# Substitutions in an antibody Fv modelled against a DUF2442 protein

The target is a bacterial DUF2442 domain-containing protein.

Target sequence: MIFHKIKNVKAMDNLILKIIFENEEVRYYDVKNLICEHKDFEILKDINLFTLVKVDTGGYGISWNDELDISCNTLYYSHYSPS

Starting Fv, numbered sequentially along each chain: VH: EVKLHQSGAELVNPGASVKISCKAPGYSFAFHQIEWVKQRPGHGLEWIGEILPYPGFINYNEKFKDKATFTADTSSNTAYMQLSSLTSDDSAVYYCAKQPLTYWGQGTTVTVSS VL: DIELTQSPSSMYASLGERVTITCKASQDIDDFLNWFQQKPGKSPKTLIYHTDNLLDGVPSRFSGSGSGQDYSLIISSLEFEDMGIYYCLQNYSLPWTFGGGTKLELK

This is the structural model for those sequences.
Amino acid sequence: MIFHKIKNVKAMDNLILKIIFENEEVRYYDVKNLICEHKDFEILKDINLFTLVKVDTGGYGISWNDELDISCNTLYYSHYSPS
Amino acid sequence: EVKLHQSGAELVNPGASVKISCKAPGYSFAFHQIEWVKQRPGHGLEWIGEILPYPGFINYNEKFKDKATFTADTSSNTAYMQLSSLTSDDSAVYYCAKQPLTYWGQGTTVTVSS
Amino acid sequence: DIELTQSPSSMYASLGERVTITCKASQDIDDFLNWFQQKPGKSPKTLIYHTDNLLDGVPSRFSGSGSGQDYSLIISSLEFEDMGIYYCLQNYSLPWTFGGGTKLELK
Repeated sequence: MIFHKIKNVKAMDNLILKIIFENEEVRYYDVKNLICEHKDFEILKDINLFTLVKVDTGGYGISWNDELDISCNTLYYSHYSPS
Repeated sequence: EVKLHQSGAELVNPGASVKISCKAPGYSFAFHQIEWVKQRPGHGLEWIGEILPYPGFINYNEKFKDKATFTADTSSNTAYMQLSSLTSDDSAVYYCAKQPLTYWGQGTTVTVSS
Repeated sequence: DIELTQSPSSMYASLGERVTITCKASQDIDDFLNWFQQKPGKSPKTLIYHTDNLLDGVPSRFSGSGSGQDYSLIISSLEFEDMGIYYCLQNYSLPWTFGGGTKLELK
């Protein structure tokens, strides 16, 4: 699949991410849904870790640390919808 | 430094099936595409297809759509490729690789006996 | 399918020489071109993604360039450890396709 690269990510309140893709599309993602399905991500409930999120080199994903990362395509094709 | 670990070499009979595993350490297995690649002498490298375990996308190269089946087990951080109806043309080294073909497994040799 | 034509298919070069390997796509691939090195008996190792981005741990003597249909991998000063086969790959359009490879041997 084509890579839907990420331009910017911002940690918001209530474990929400604001993601700007290189095509300027803006999406909000609720990480609580991710934690519910993937227990290894429960550590992101710690706001000090959650707010460390950054865009990976080349826009291919986002990372909180070396072990917790999500690809741009997972974020793009996620079933989450803000509306 | 991310290493993908593949299952060991397989010697199989014609007409049988084989299931190759590809394990990625770490918490983020389900959130990255796993690519599958075939290599034979004289045929170069061929992209078989890819799986993105979450939210669950699979793309096959049309050439391999009746040969390969991809699955993933997110509880064990393992992707699988099953090759069916094996012939001598399926004798090859098979690789898995992670986003964007940056980290490669060590390869799994499949030998289809005559 | 997008075809990638690598040139040369094989070459000999001396230590310290500047080496250029080319990859021509059958259509514009918008910089979605990657380079790999494979040594005998080993799995491929990614060197460059998206035309010119070196992966961490890849020596700075490697570089990539190009646009549209025409791409190059450059080794500024050849070292002994650089012997092997080099492949290009496009990830612009499915199916992903590889070039035929360039075997680089010491003169």

All structures and binding effects are computed rather than measured, and may not hold in experiment.

## 1. VH Leu52Tyr

Leu52, in CDR-H2, packs against the target's Asn73. Tyrosine here is predicted to weaken binding, so the starting design remains the parent. The mutant has no reliable pose, but the larger ring may be hard to accommodate.

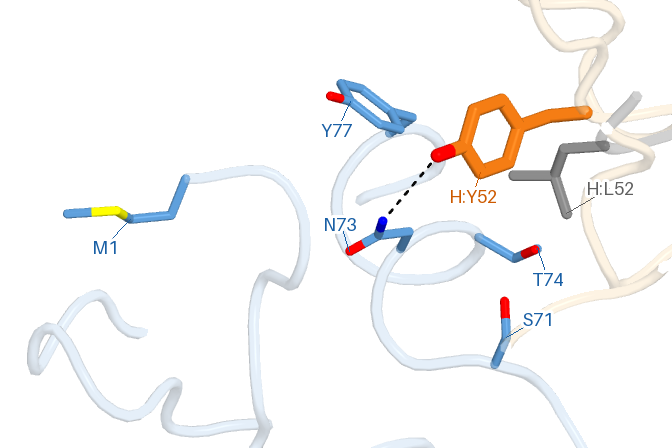
VH Leu52Tyr near target Asn73 and Thr74, with the old side chain gray, the new one orange and target residues blue. Each close-up shows one of several predicted models, with close polar atoms joined by dashes; the text follows the consensus of the predictions, so the two can differ.

## 2. VH Asn59Ser

Asn59, in CDR-H2, grazes the target's Met1. The substitution is predicted to strengthen binding, and this mutant becomes the parent. Serine also only grazes Met1, while VH Gln33 gains packing against target Asn73, so any benefit may be indirect.

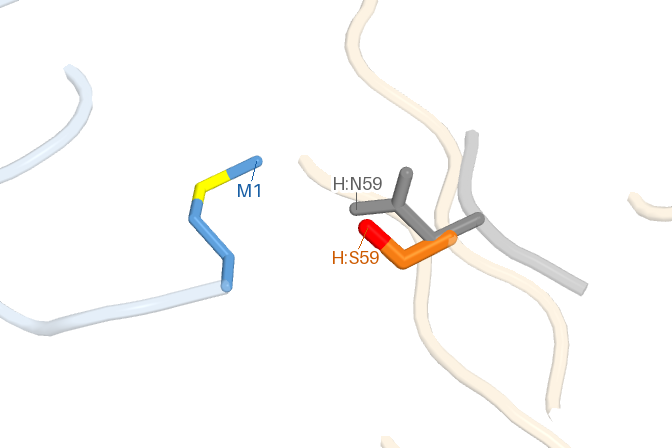
VH Asn59Ser beside target Met1.

## 3. VL Trp96Asp

Trp96, in CDR-L3, lightly touches the target's Met1 and Phe3. Predicted binding is far weaker with aspartate, and no dependable pose emerges. A charge probably suits these nonpolar neighbors poorly, and the lost ring may also support VH–VL pairing.

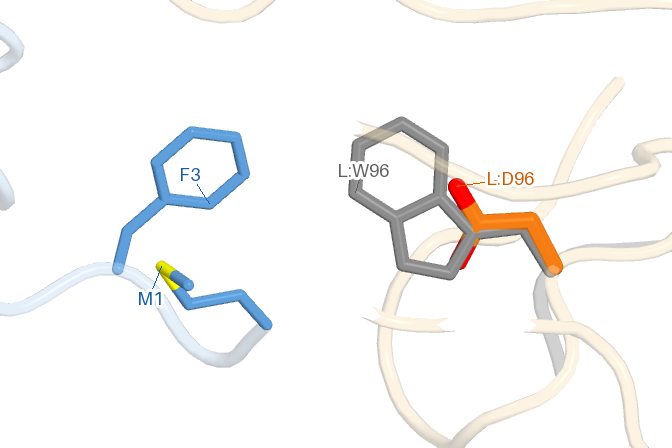
VL Trp96Asp laid onto the parent's pose, with target Met1 and Phe3.

## 4. VH Phe31Leu, VL Tyr49Ser and VL Leu94Arg

VH Phe31, in CDR-H1, packs among the target's Leu34, His38, Phe41, Ile70 and Thr74, and its backbone hydrogen-bonds to Ser71 and Thr74. Framework VL Tyr49 lies against target Thr57 and Tyr60, and VL Leu94, in CDR-L3, brushes Met1.

Together the substitutions are predicted to weaken binding greatly. The mutant cannot be placed with confidence. Losing two aromatic contacts is a plausible cause, but no single substitution can be blamed.

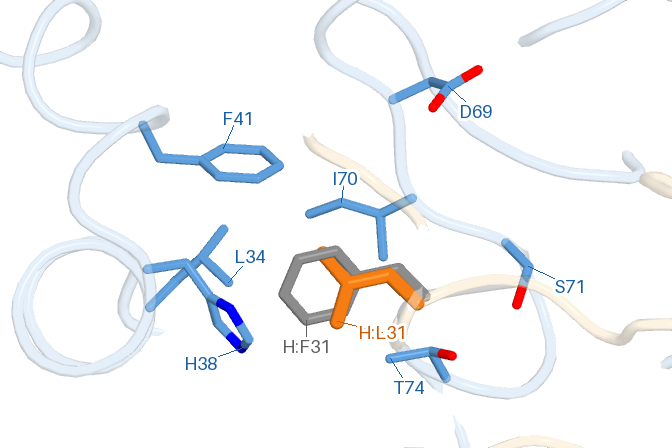
VH Phe31Leu among target Leu34, His38, Phe41, Ile70 and Thr74.

## 5. VL His50Asp

His50, in CDR-L2, makes marginal contact with the target's Lys5 and Tyr60. Aspartate is predicted to strengthen binding greatly and is carried forward. It forms a salt bridge with Lys5, hydrogen-bonds to Tyr60 and packs against it. The likely advantage is one carboxylate satisfying both a positive charge and a hydrogen-bond donor.

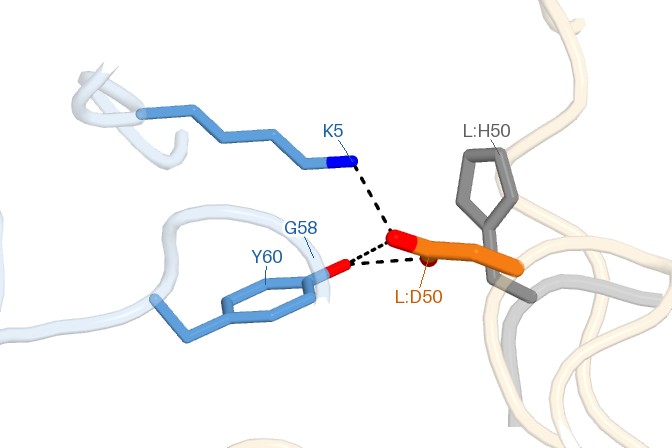
VL His50Asp with target Lys5 and Tyr60.

## 6. VH Ser59Asn

Ser59 only skims the target's Met1. Restoring asparagine leaves predicted binding about the same, and the parent keeps serine. The contact stays marginal, suggesting that the gain in mutant 2 depends on context or is not robust.

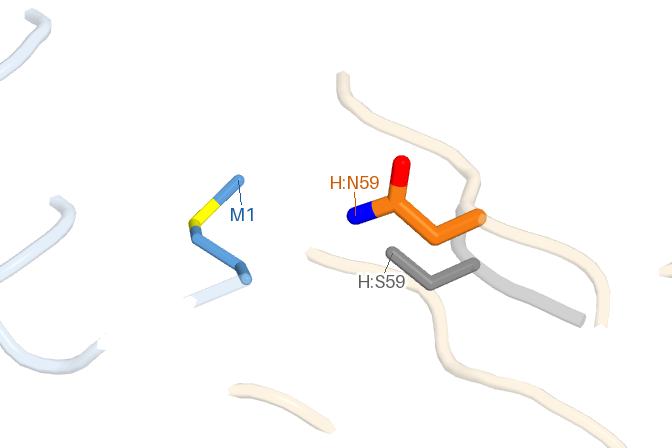
VH Ser59Asn beside target Met1.

## 7. VL Phe32Ile

Phe32, in CDR-L1, packs against the target's Lys5. No appreciable change in binding is predicted, so phenylalanine stays. Isoleucine hardly reaches Lys5, while VH Gln33 gains packing on target Phe3. The ring's contact appears dispensable or readily offset.

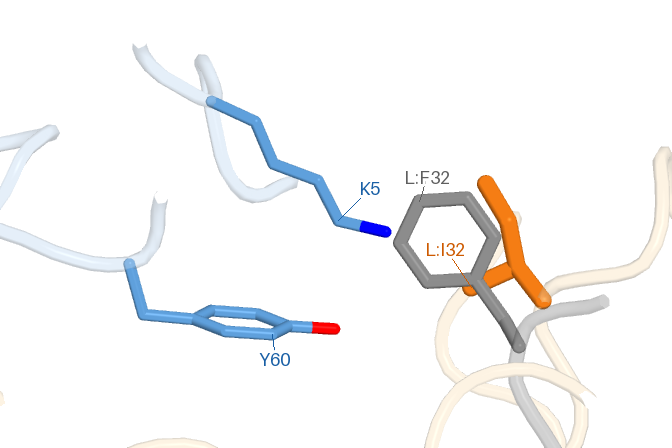
VL Phe32Ile near target Lys5 and Tyr60.

## 8. VL Asp50Ser

Asp50 holds the salt bridge to the target's Lys5 and both contacts with Tyr60. With serine, predicted binding weakens sharply. A hydrogen bond to Lys5 remains, but the charge pair and Tyr60 contacts disappear. As with histidine, polarity alone seems insufficient.

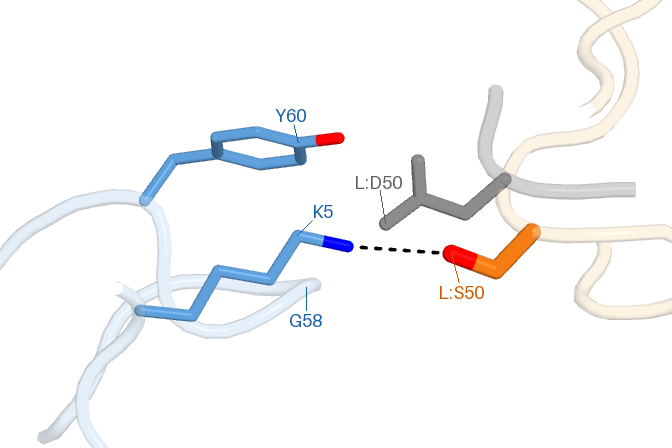
VL Asp50Ser with target Lys5 and Tyr60.

## 9. VH Phe31Pro

Phe31 occupies the hydrophobic pocket between the target's helices and the strand bearing Ile70. Proline is predicted to weaken binding greatly. It retains the backbone hydrogen bonds and packing on target Phe41, Ile70 and Thr74, but misses Leu34 and His38.

Nearby, VH Tyr27 trades target Asp40 for Asp69, VH Ala30 meets His38, and VH Ser28 loses its bonds to the backbone of Glu67 and Asp69. An underfilled pocket and a shifted loop probably both contribute.

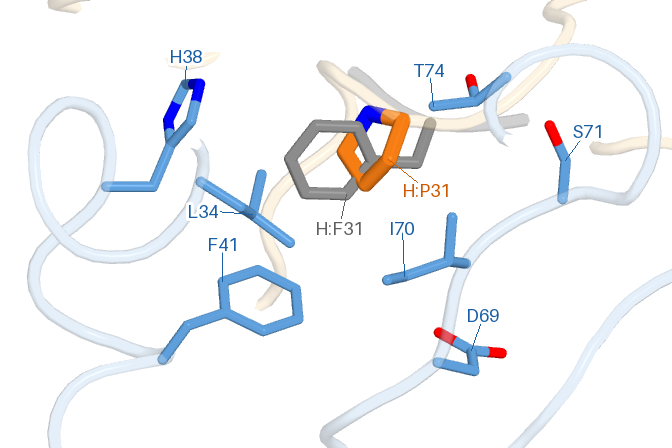
VH Phe31Pro among target Leu34, His38, Phe41, Ile70 and Thr74.

## 10. VH Glu50Asp

Glu50, in CDR-H2, packs against the target's Met1 and hydrogen-bonds to its backbone. The shorter acid is predicted to strengthen binding and enters the parent. Both contacts persist. VH Ser59 gains packing on Met1 and VL Leu94 on target Ile2, while VL Asn91 loses target Phe3. Aspartate may let the target's N-terminus settle closer.

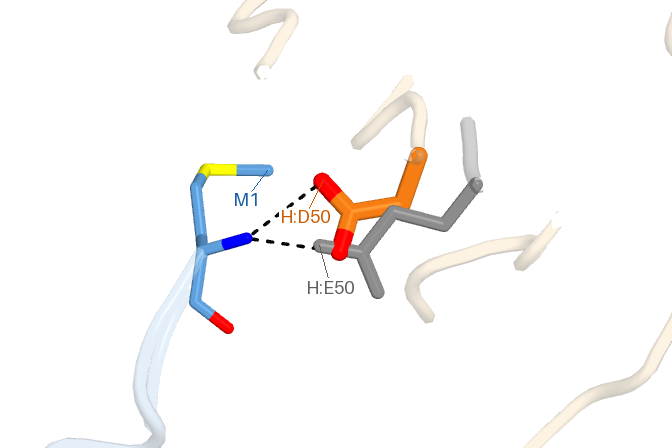
VH Glu50Asp with target Met1.

## 11. VH Asp50Leu

Asp50 now supplies the hydrogen bond to the target's Met1 backbone. Much weaker binding is predicted for leucine, which makes no stable target contact. VL Asn91 regains target Phe3, but VH His32, Leu52 and Phe57 lose a bond to Asp69 and packing on Met1 and Tyr77, respectively. Nonpolar bulk that cannot accept a hydrogen bond probably unsettles the surrounding interface.

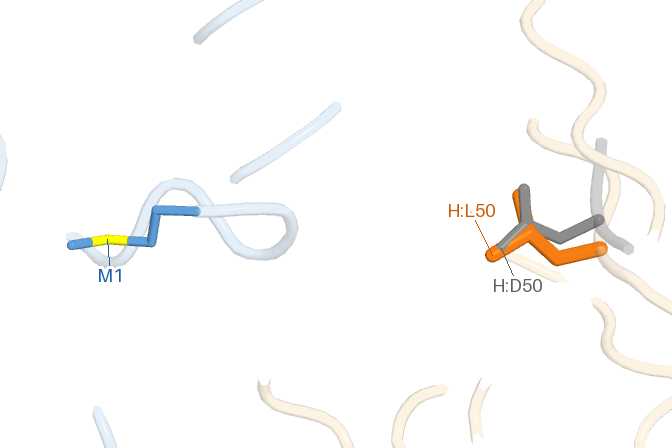
VH Asp50Leu with target Met1.

## 12. VH Phe57Ile

Phe57, in CDR-H2, packs against the target's Met1 and Tyr77. Predicted binding is essentially unchanged, and the parent is retained. Isoleucine keeps both contacts, so an aromatic ring appears unnecessary.

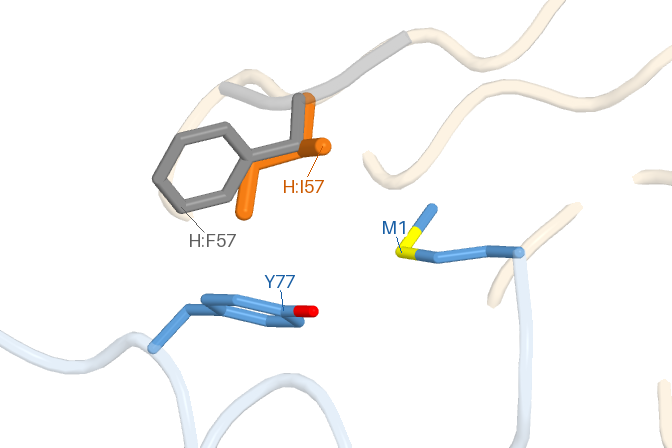
VH Phe57Ile with target Met1 and Tyr77.

## 13. VL Ser93Ile

Ser93, in CDR-L3, is in faint contact with the target's Ile2. The substitution is predicted to weaken binding and is dropped. Isoleucine finds no lasting partner on the target, and the contacts do little to explain the loss.

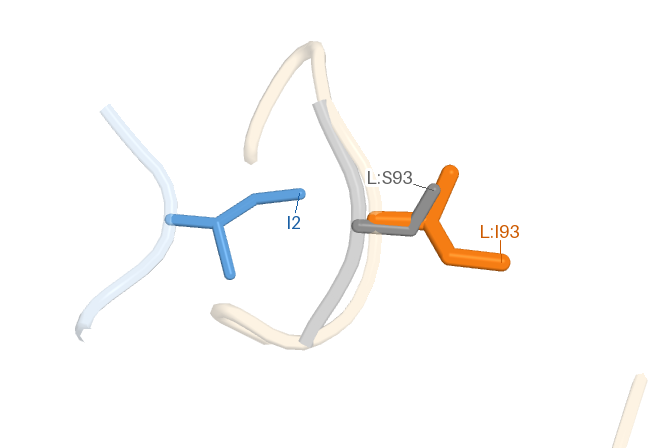
VL Ser93Ile near target Ile2.

## 14. VH Asp50Gly

The parent's Asp50 both bonds to and packs against the target's Met1. Removing the side chain is predicted to weaken binding, though less than leucine does. Glycine only brushes Met1, probably forfeiting the hydrogen bond without adding ill-suited bulk.

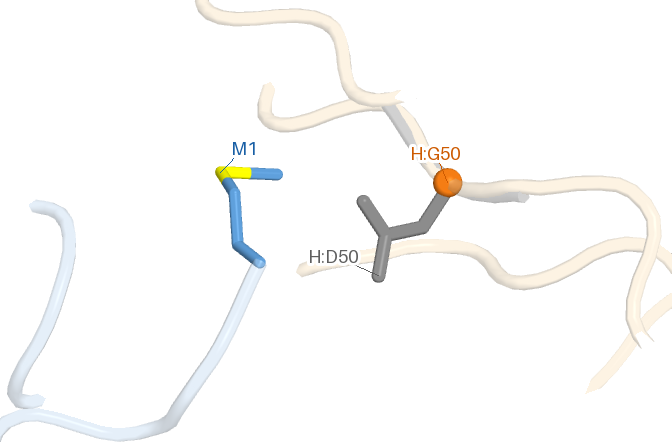
VH Asp50Gly with target Met1.

## 15. VH Pro100Leu

Pro100, in CDR-H3, rests against the target's Phe3 and Tyr60. Leucine has little predicted effect on binding and is not adopted. It packs on the same rings, suggesting that nonpolar contact matters more than proline's rigidity.

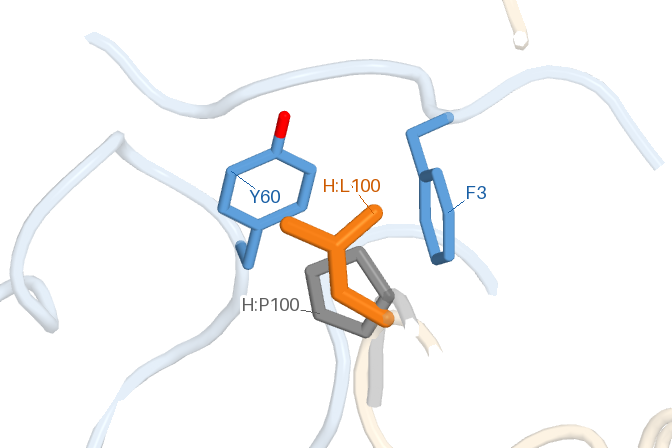
VH Pro100Leu with target Phe3 and Tyr60.

## 16. VH Phe57Leu

Phe57 again starts against the target's Met1 and Tyr77. Binding is predicted to hold steady, and the parent stands. Leucine preserves both contacts, as isoleucine does, consistent with a tolerant hydrophobic site.

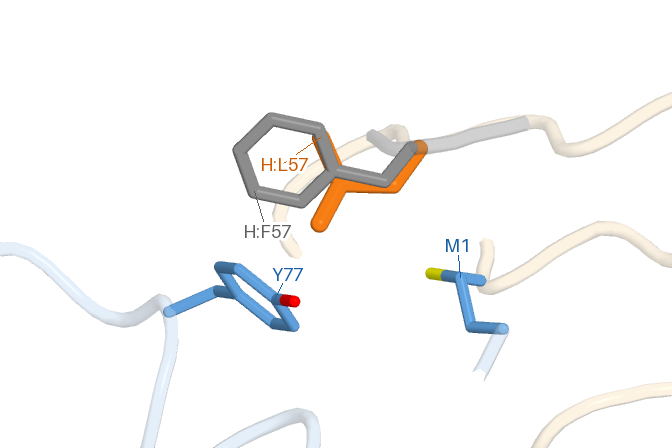
VH Phe57Leu with target Met1 and Tyr77.

## 17. VH Tyr27Lys, VH Tyr54Asp and VH Phe57Ile

Tyr27, in CDR-H1, packs against the target's Asp40 and Glu67. Tyr54, in CDR-H2, hydrogen-bonds to target Glu37, packs on Tyr80 and bonds through its backbone to Thr74. Phe57 contacts target Met1 and Tyr77.

The combination is predicted to strengthen binding and is kept. Lys27 retains the packing, extends it to target Leu68 and forms a salt bridge with Glu67. Asp54 keeps the Thr74 bond and gains one to His38, but loses Tyr80 and sits near the like-charged Glu37. Ile57 maintains both contacts.

Because Phe57Ile alone is neutral, the gain probably involves the other substitutions. Lysine suits its acidic surroundings, but its effect cannot be separated from that of Asp54.

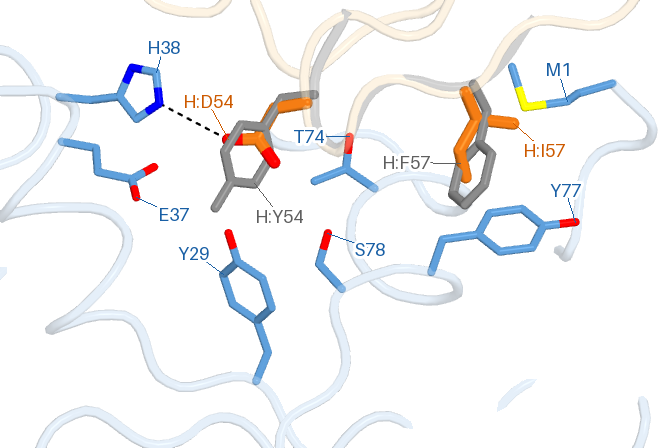
VH Tyr54Asp and Phe57Ile with target Met1, Glu37, His38, Thr74 and Tyr77.

## Final design

Mutant 17 is the best design overall, with a confidently modelled interface and far stronger predicted binding than the start. It carries VH Tyr27Lys, Glu50Asp, Tyr54Asp, Phe57Ile and Asn59Ser, together with VL His50Asp.

Final sequence: VH: EVKLHQSGAELVNPGASVKISCKAPGKSFAFHQIEWVKQRPGHGLEWIGDILPDPGIISYNEKFKDKATFTADTSSNTAYMQLSSLTSDDSAVYYCAKQPLTYWGQGTTVTVSS VL: DIELTQSPSSMYASLGERVTITCKASQDIDDFLNWFQQKPGKSPKTLIYDTDNLLDGVPSRFSGSGSGQDYSLIISSLEFEDMGIYYCLQNYSLPWTFGGGTKLELK

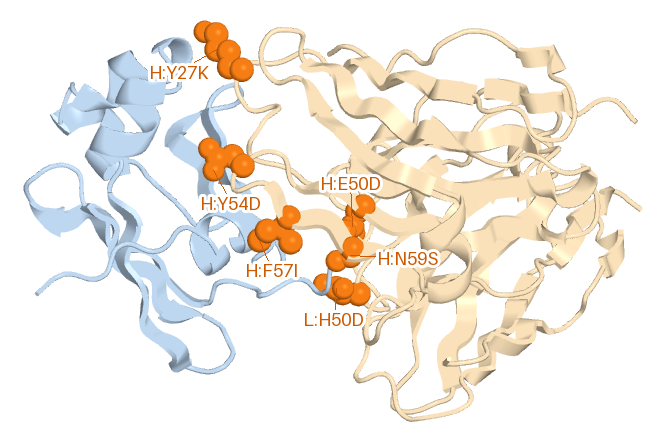
The final complex, with the target pale blue, the binder pale orange and side chains that differ from the start as orange spheres.

## What the predictions favor

The predictions favor aspartate at two positions: VL 50, facing the target's Lys5 and Tyr60, and VH 50, bonding to its Met1 backbone. They also favor phenylalanine at VH 31, filling the pocket around target Leu34, Phe41 and Ile70, with VH Ser28 bonded to the backbone of Glu67 and Asp69.

Tryptophan at VL 96 and leucine at VH 52 are preferred to the alternatives tried. VH 57 accepts phenylalanine, isoleucine or leucine, and VH 100 and VL 32 each tolerate another hydrophobic residue. Lysine at VH 27 and aspartate at VH 54 are supported only in combination, and the preference for serine at VH 59 is uncertain.

The changes to avoid, by these predictions, are loss of either position-50 carboxylate, proline at VH 31, aspartate at VL 96, and the bulkier tyrosine at VH 52 or isoleucine at VL 93.